Student: The target is an ester cyclase from Halobacteria.

Target sequence: MAQATSDIEQCVKEWIDIWNNGAYERLPDVLDESATVYDPGAPGGVLEGRDEFEVHLQELRTGFPDFTIEIGEMLSEDGVVMTEWTATATHDGQFNDIPATNRKIELQGMSKTVVRDGQIVEDQVCHDFYAFLEQLGLTDE

Starting binder: MRRYRPFNPDVLEDMLELLERLAEKHPDRSKTFDKLFDRAEELVGPSGENNPEEREQYRLLMILFRAARKKRRRRRKKR

Tutor: All structures and outcomes here come from comparing computed models, and none is measured.

Student: For the first trial, tell me if the binder mutations Asn50Arg/Arg55Pro compromise binding.

Tutor: They don't; predicted binding strengthens, and this becomes the reference, our best design so far. Asn50, in the binder's second helix, rests against target Tyr130. Arginine keeps that contact and adds a salt bridge to target Asp128. Position 55, in the third helix, has no lasting target contact either way, so the bridge is the likelier cause, though neither mutation is isolated.

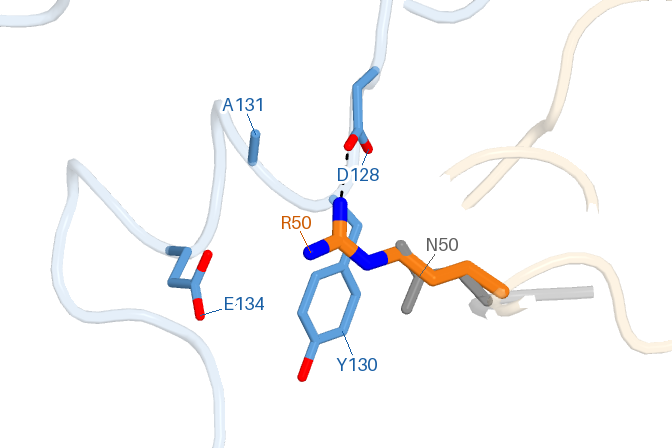
Asn50Arg near target Asp128 and Tyr130, with the old side chain gray, the new one orange and target residues blue. The close-ups each come from a single predicted structure, whose polar contacts are dashed; only those that persist from model to model count as bonds in the text.

Student: What does His26Leu/Leu36Val do to affinity?

Tutor: It lowers predicted affinity sharply. Leu36, in the second helix, lies across target Glu73, Leu75, Glu84 and Met110, while the shorter valine reaches only Leu75. Loop residue 26 goes from no stable contact to grazing the target. Lost packing at 36 is the probable cost.

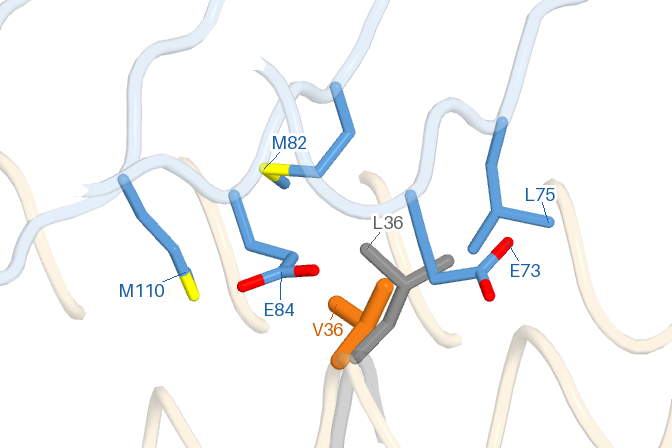
Leu36Val beside target Glu73, Leu75, Glu84 and Met110.

Student: Is Arg5Tyr a help, a hindrance, or neither?

Tutor: Neither, in the prediction, so the reference stays. Arg5, in the binder's opening loop, only brushes target Pro40 and Gly44, and tyrosine finds no regular partner. There seems to be little to lose in this pose.

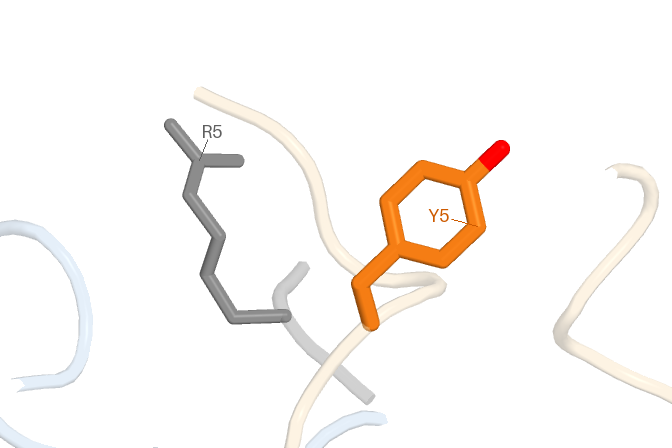
Arg5Tyr, with the old binder laid onto the new pose and no target residue close enough to draw.

Student: Does the Arg39Glu variant lose or gain affinity?

Tutor: It is predicted to lose a great deal. From the second helix, Arg39 forms a salt bridge with target Glu84 and hydrogen bonds to the backbone of target Trp85 and Gly109. Glutamate keeps some packing but gives up those bonds and puts a negative charge beside Glu84, presumably turning attraction into repulsion.

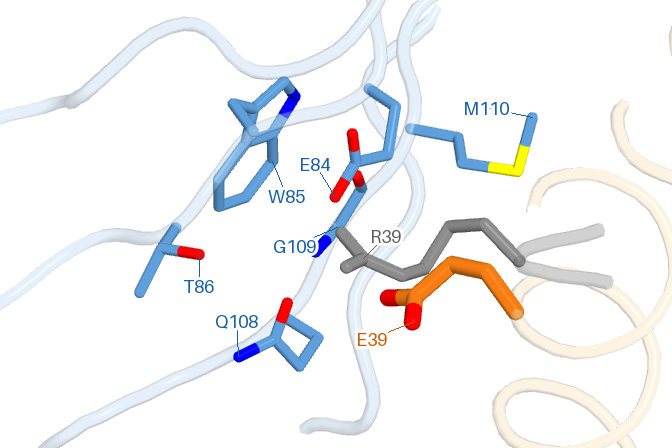
Arg39Glu facing target Glu84, Trp85 and Gly109.

Student: Tell me if Leu18Tyr/Arg50His compromises binding.

Tutor: Yes, severely, in the model. In the first helix, Leu18 touches target Met82; tyrosine also reaches target Val80, Lys112 and the backbone of Glu77. His50 replaces the salt bridge to target Asp128 with a hydrogen bond. Meanwhile, binder Thr32 and Leu36 lose target Glu73. The bulkier ring may shift the binder, or the missing charge may matter; this pair can't tell us which.

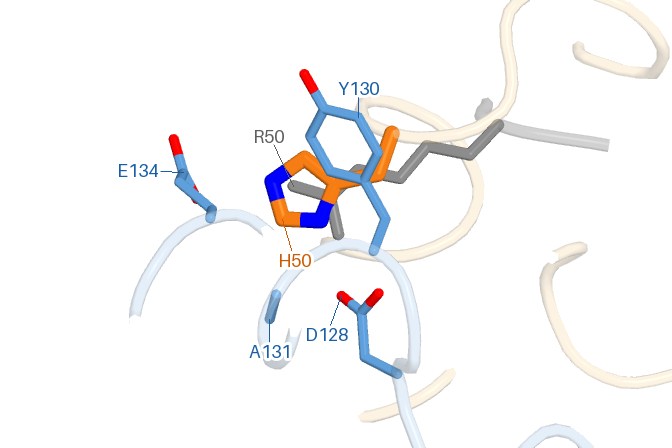
Arg50His near target Asp128 and Tyr130.

Student: What does Arg21Tyr do to affinity?

Tutor: The computed affinity falls steeply. Arg21, in the first helix, makes a salt bridge with target Glu77. Tyrosine lies against Glu77 and hydrogen bonds to target Asp78, but it is neutral. This acidic patch appears to prefer a positive partner.

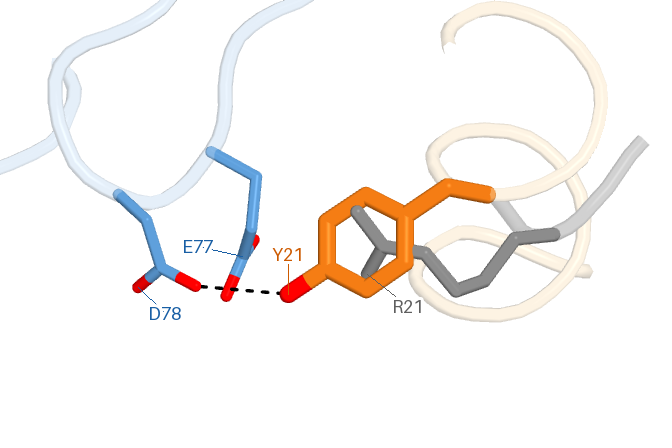
Arg21Tyr beside target Glu77 and Asp78.

Student: What's your verdict on Phe33Leu?

Tutor: Neither help nor hindrance is predicted, and it isn't kept. Both side chains reach from the second helix to target Leu75, while contacts elsewhere come and go. A smaller hydrophobic residue seems sufficient here.

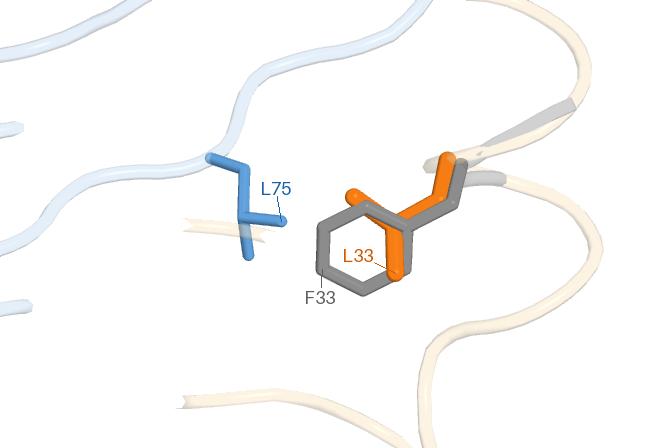
Phe33Leu against target Leu75.

Student: Does Leu12Tyr/Leu18Ala lose or gain affinity relative to the reference?

Tutor: It gains predicted affinity and becomes the reference. In the first helix, Leu12 has no consistent contact, whereas tyrosine settles on target Cys126. Position 18 trades target Met82 for Lys112. The opening loop also rearranges: binder Phe7 loses contacts, while the backbones of binder Arg3 and Arg5 hydrogen bond to those of target Gly44 and Pro40. Redistributing bulk along the helix may improve the fit, but neither mutation can take sole credit.

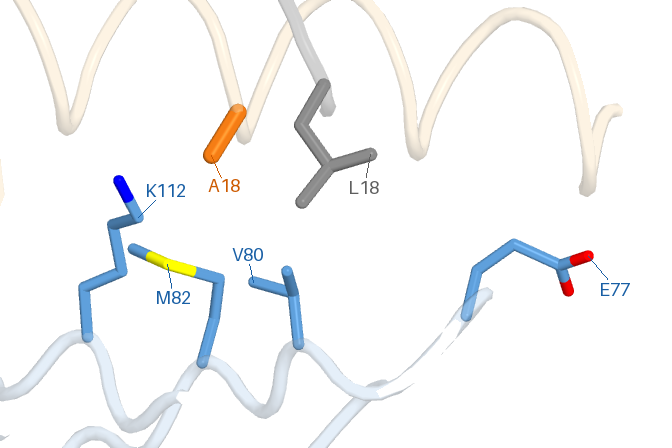
Leu18Ala near target Met82 and Lys112.

Student: Does Arg29Lys/Arg50His compromise binding?

Tutor: Yes, modelled binding is weaker. Loop residue 29 touches target Leu75 as either arginine or lysine. In this reference, Arg50 lies on target Tyr130 and pairs with target Glu134, and histidine holds neither. That points to the shorter, mostly uncharged residue at 50 as the likely cause.

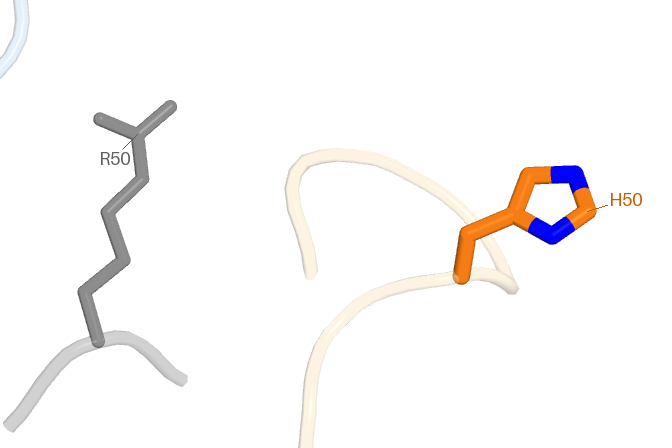
Arg50His, with the old binder laid onto the new pose and no target residue near enough to show.

Student: What does Met15Phe/Ala40Gly do to affinity?

Tutor: It greatly lowers the expected affinity. Met15, in the first helix, nestles among target Met82, Met110, Ser111 and Cys126. Phenylalanine exchanges Cys126 for Lys112, and binder Arg5 loses its backbone bond. Position 40 only skims target Met110 either way. The large ring may fit poorly, or glycine may loosen the second helix.

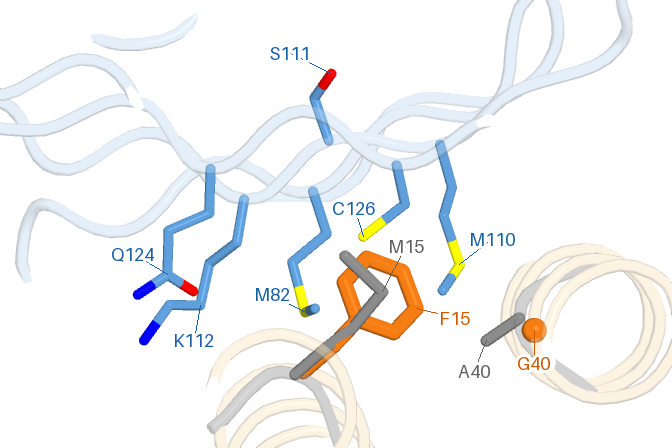
Met15Phe/Ala40Gly near target Met82, Met110, Lys112 and Cys126.

Student: Is Met15His a help, a hindrance, or neither?

Tutor: A predicted help, and it becomes the reference. Histidine keeps methionine's partners, adds target Lys112 and Gln124, and hydrogen bonds to the Lys112 backbone. Binder Arg50 also regains its bridge to target Asp128. A compact ring with polar nitrogens seems to suit this partly polar site, offering a bond that neither methionine nor phenylalanine can make there.

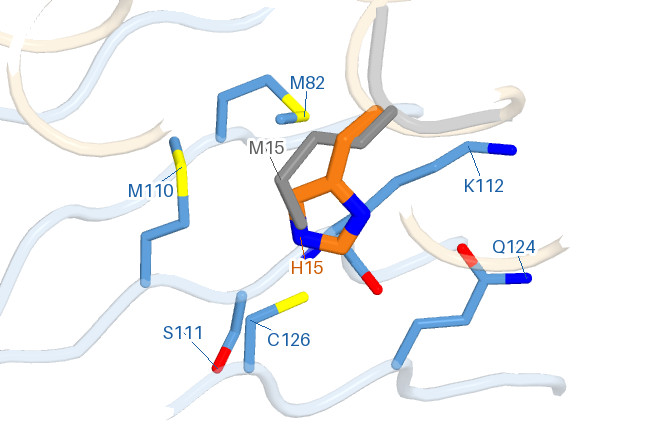
Met15His among target Met82, Met110, Lys112, Gln124 and Cys126.

Student: Does Arg5Tyr/Asp38Ser lose or gain affinity?

Tutor: It loses heavily in the prediction. Arg5 now has its backbone bond to target Pro40 and lies against target Gly45; tyrosine merely grazes Pro40, and binder Arg3 and Tyr4 lose contacts too. Position 38, in the second helix, stays clear of the target. A substitution tolerated earlier may disturb the loop now that it is docked, though Asp38Ser could contribute.

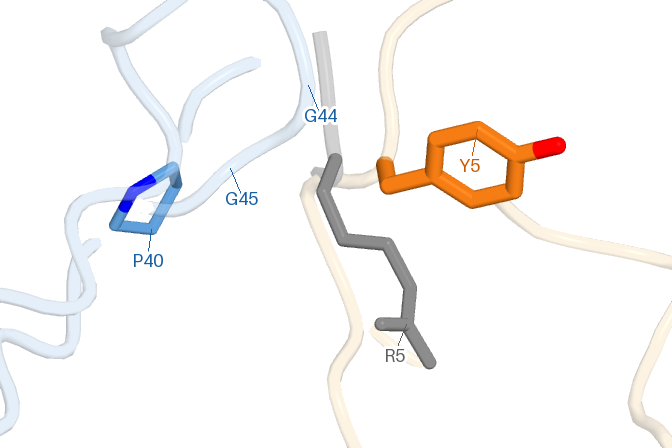
Arg5Tyr near target Pro40, Gly44 and Gly45.

Student: Tell me if Leu22Ile compromises binding.

Tutor: Yes, predicted binding weakens. From the first helix, Leu22 covers target Leu75, Ser76, Glu77 and Met82. Isoleucine retains only Leu75, and binder His26 loses contacts too, despite new salt bridges from binder Lys25. The isomers are equally large, so branching nearer the backbone probably spoils the fit.

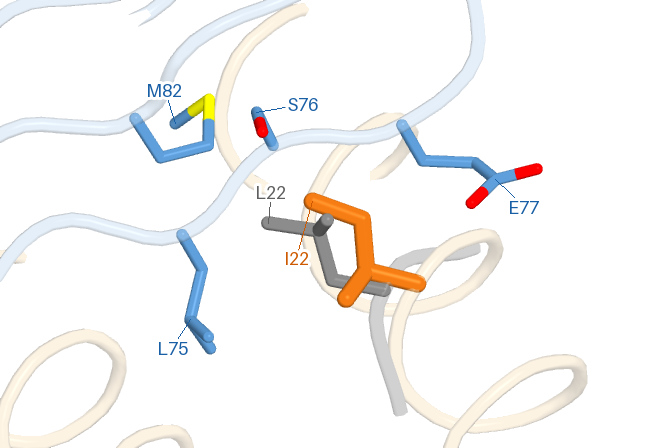
Leu22Ile beside target Leu75, Ser76, Glu77 and Met82.

Student: What does Asn8Tyr/Leu43Ala do to affinity?

Tutor: It cuts computed affinity substantially. Loop residue Asn8 hardly touches target Tyr38, while tyrosine hydrogen bonds to the backbone of target Gly44 and Gly45. However, binder Arg5 loses its bond to target Pro40. In the second helix, Ala43 keeps target Cys126 and His127 but lacks leucine's contact with Gly109. A displaced loop or thinner packing could each be responsible.

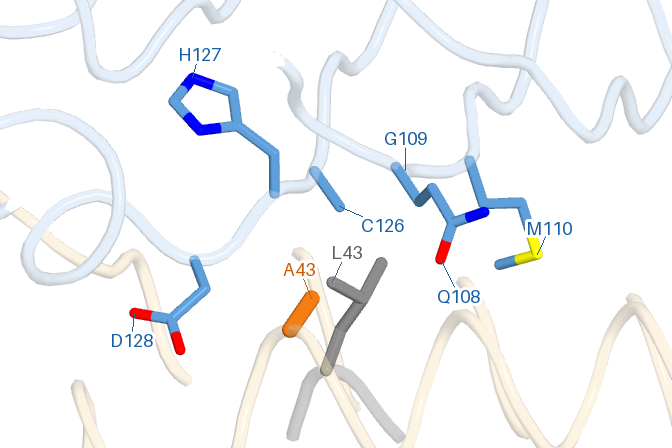
Leu43Ala near target Gly109, Cys126 and His127.

Student: What's your verdict on Arg5Tyr/Leu22Ile?

Tutor: A major hindrance, by prediction. Tyr5 moves to target Phe129, abandoning Pro40 and Gly45, and Ile22 loses target Leu75 and Met82. The drop is larger than with Leu22Ile alone, which suggests that tyrosine at 5 adds a cost in this background.

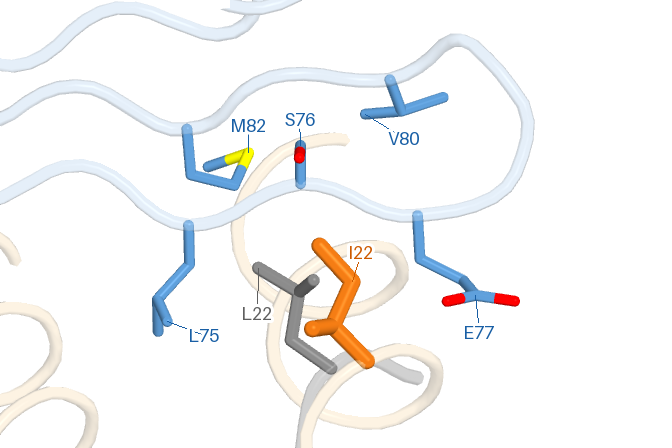
Leu22Ile near target Leu75, Ser76, Glu77 and Met82.

Student: Does Arg2Ile/Arg50Pro lose or gain affinity?

Tutor: It is predicted to lose a lot, and the model cannot place the binder reliably, so the new contacts are unknown. Loop residue Arg2 has no steady partner in the reference, while Arg50 bridges target Asp128 and Glu134 and touches Tyr130. Proline removes that charge and can distort a helix, making it the likelier culprit.

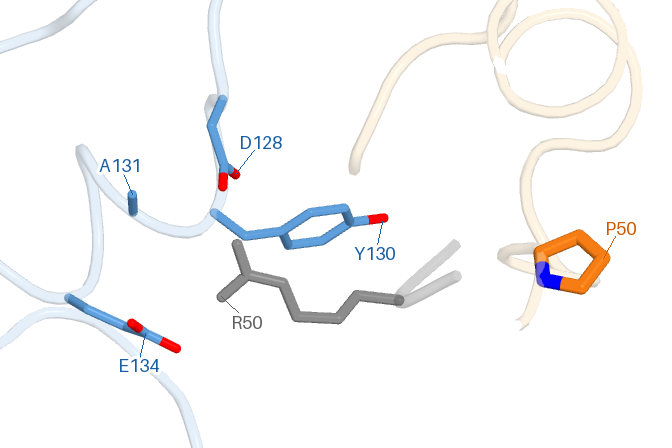
Arg50Pro, with the variant laid onto the earlier design's pose, near target Asp128, Tyr130 and Glu134.

Student: Does Arg2Ala/Arg29Lys compromise binding?

Tutor: No, predicted binding is about the same, and the reference stays. Position 2 remains free of lasting contacts, and Lys29 touches target Leu75 as arginine does. This tolerance supports the inference that position 50 drives the losses with Arg29Lys/Arg50His and Arg2Ile/Arg50Pro.

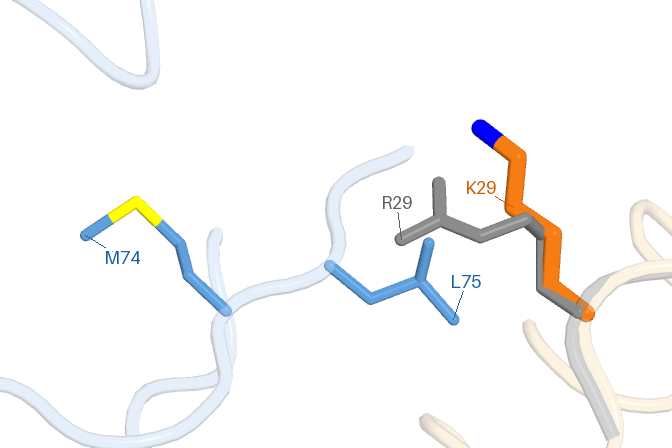
Arg29Lys near target Met74 and Leu75.

Student: Which design is best overall?

Tutor: The one carrying Leu12Tyr/Met15His/Leu18Ala/Asn50Arg/Arg55Pro. It has a confidently modelled interface and is predicted to bind far better than the starting design.

Final binder: MRRYRPFNPDVYEDHLEALERLAEKHPDRSKTFDKLFDRAEELVGPSGERNPEEPEQYRLLMILFRAARKKRRRRRKKR

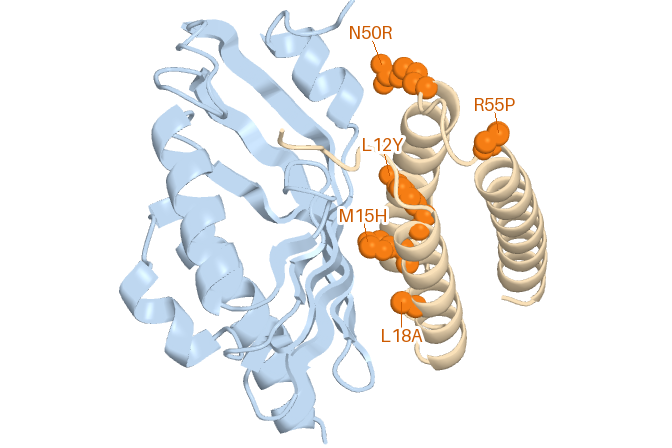
The whole final complex, with the target pale blue, the binder pale orange and side chains that differ from the start as orange spheres.

Student: What does this target want from a binder?

Tutor: The predictions favor close packing on its strands, with positive charges meeting its acidic residues. Binder Arg39 pairs with target Glu84, Arg21 with the Glu77 and Asp78 patch, and Arg50 with Asp128 and Glu134. For packing, they favor leucine at binder position 22 and probably at 36 and 43, and histidine at 15, where it can also bond to the target's backbone. Tyr12 and Ala18 are favored as a pair, and Arg5 is worth keeping once the opening loop docks. Positions 2, 29 and 33 look more forgiving.

The models argue against reversing the charge at 39, removing it at 21 or 50, and putting isoleucine at 22. Valine at 36 and large aromatic rings at 15 or 18 are also suspect, though each appears only alongside another mutation. A new hydrogen bond is no guarantee of better predicted binding when it comes at the price of a salt bridge or of contacts elsewhere.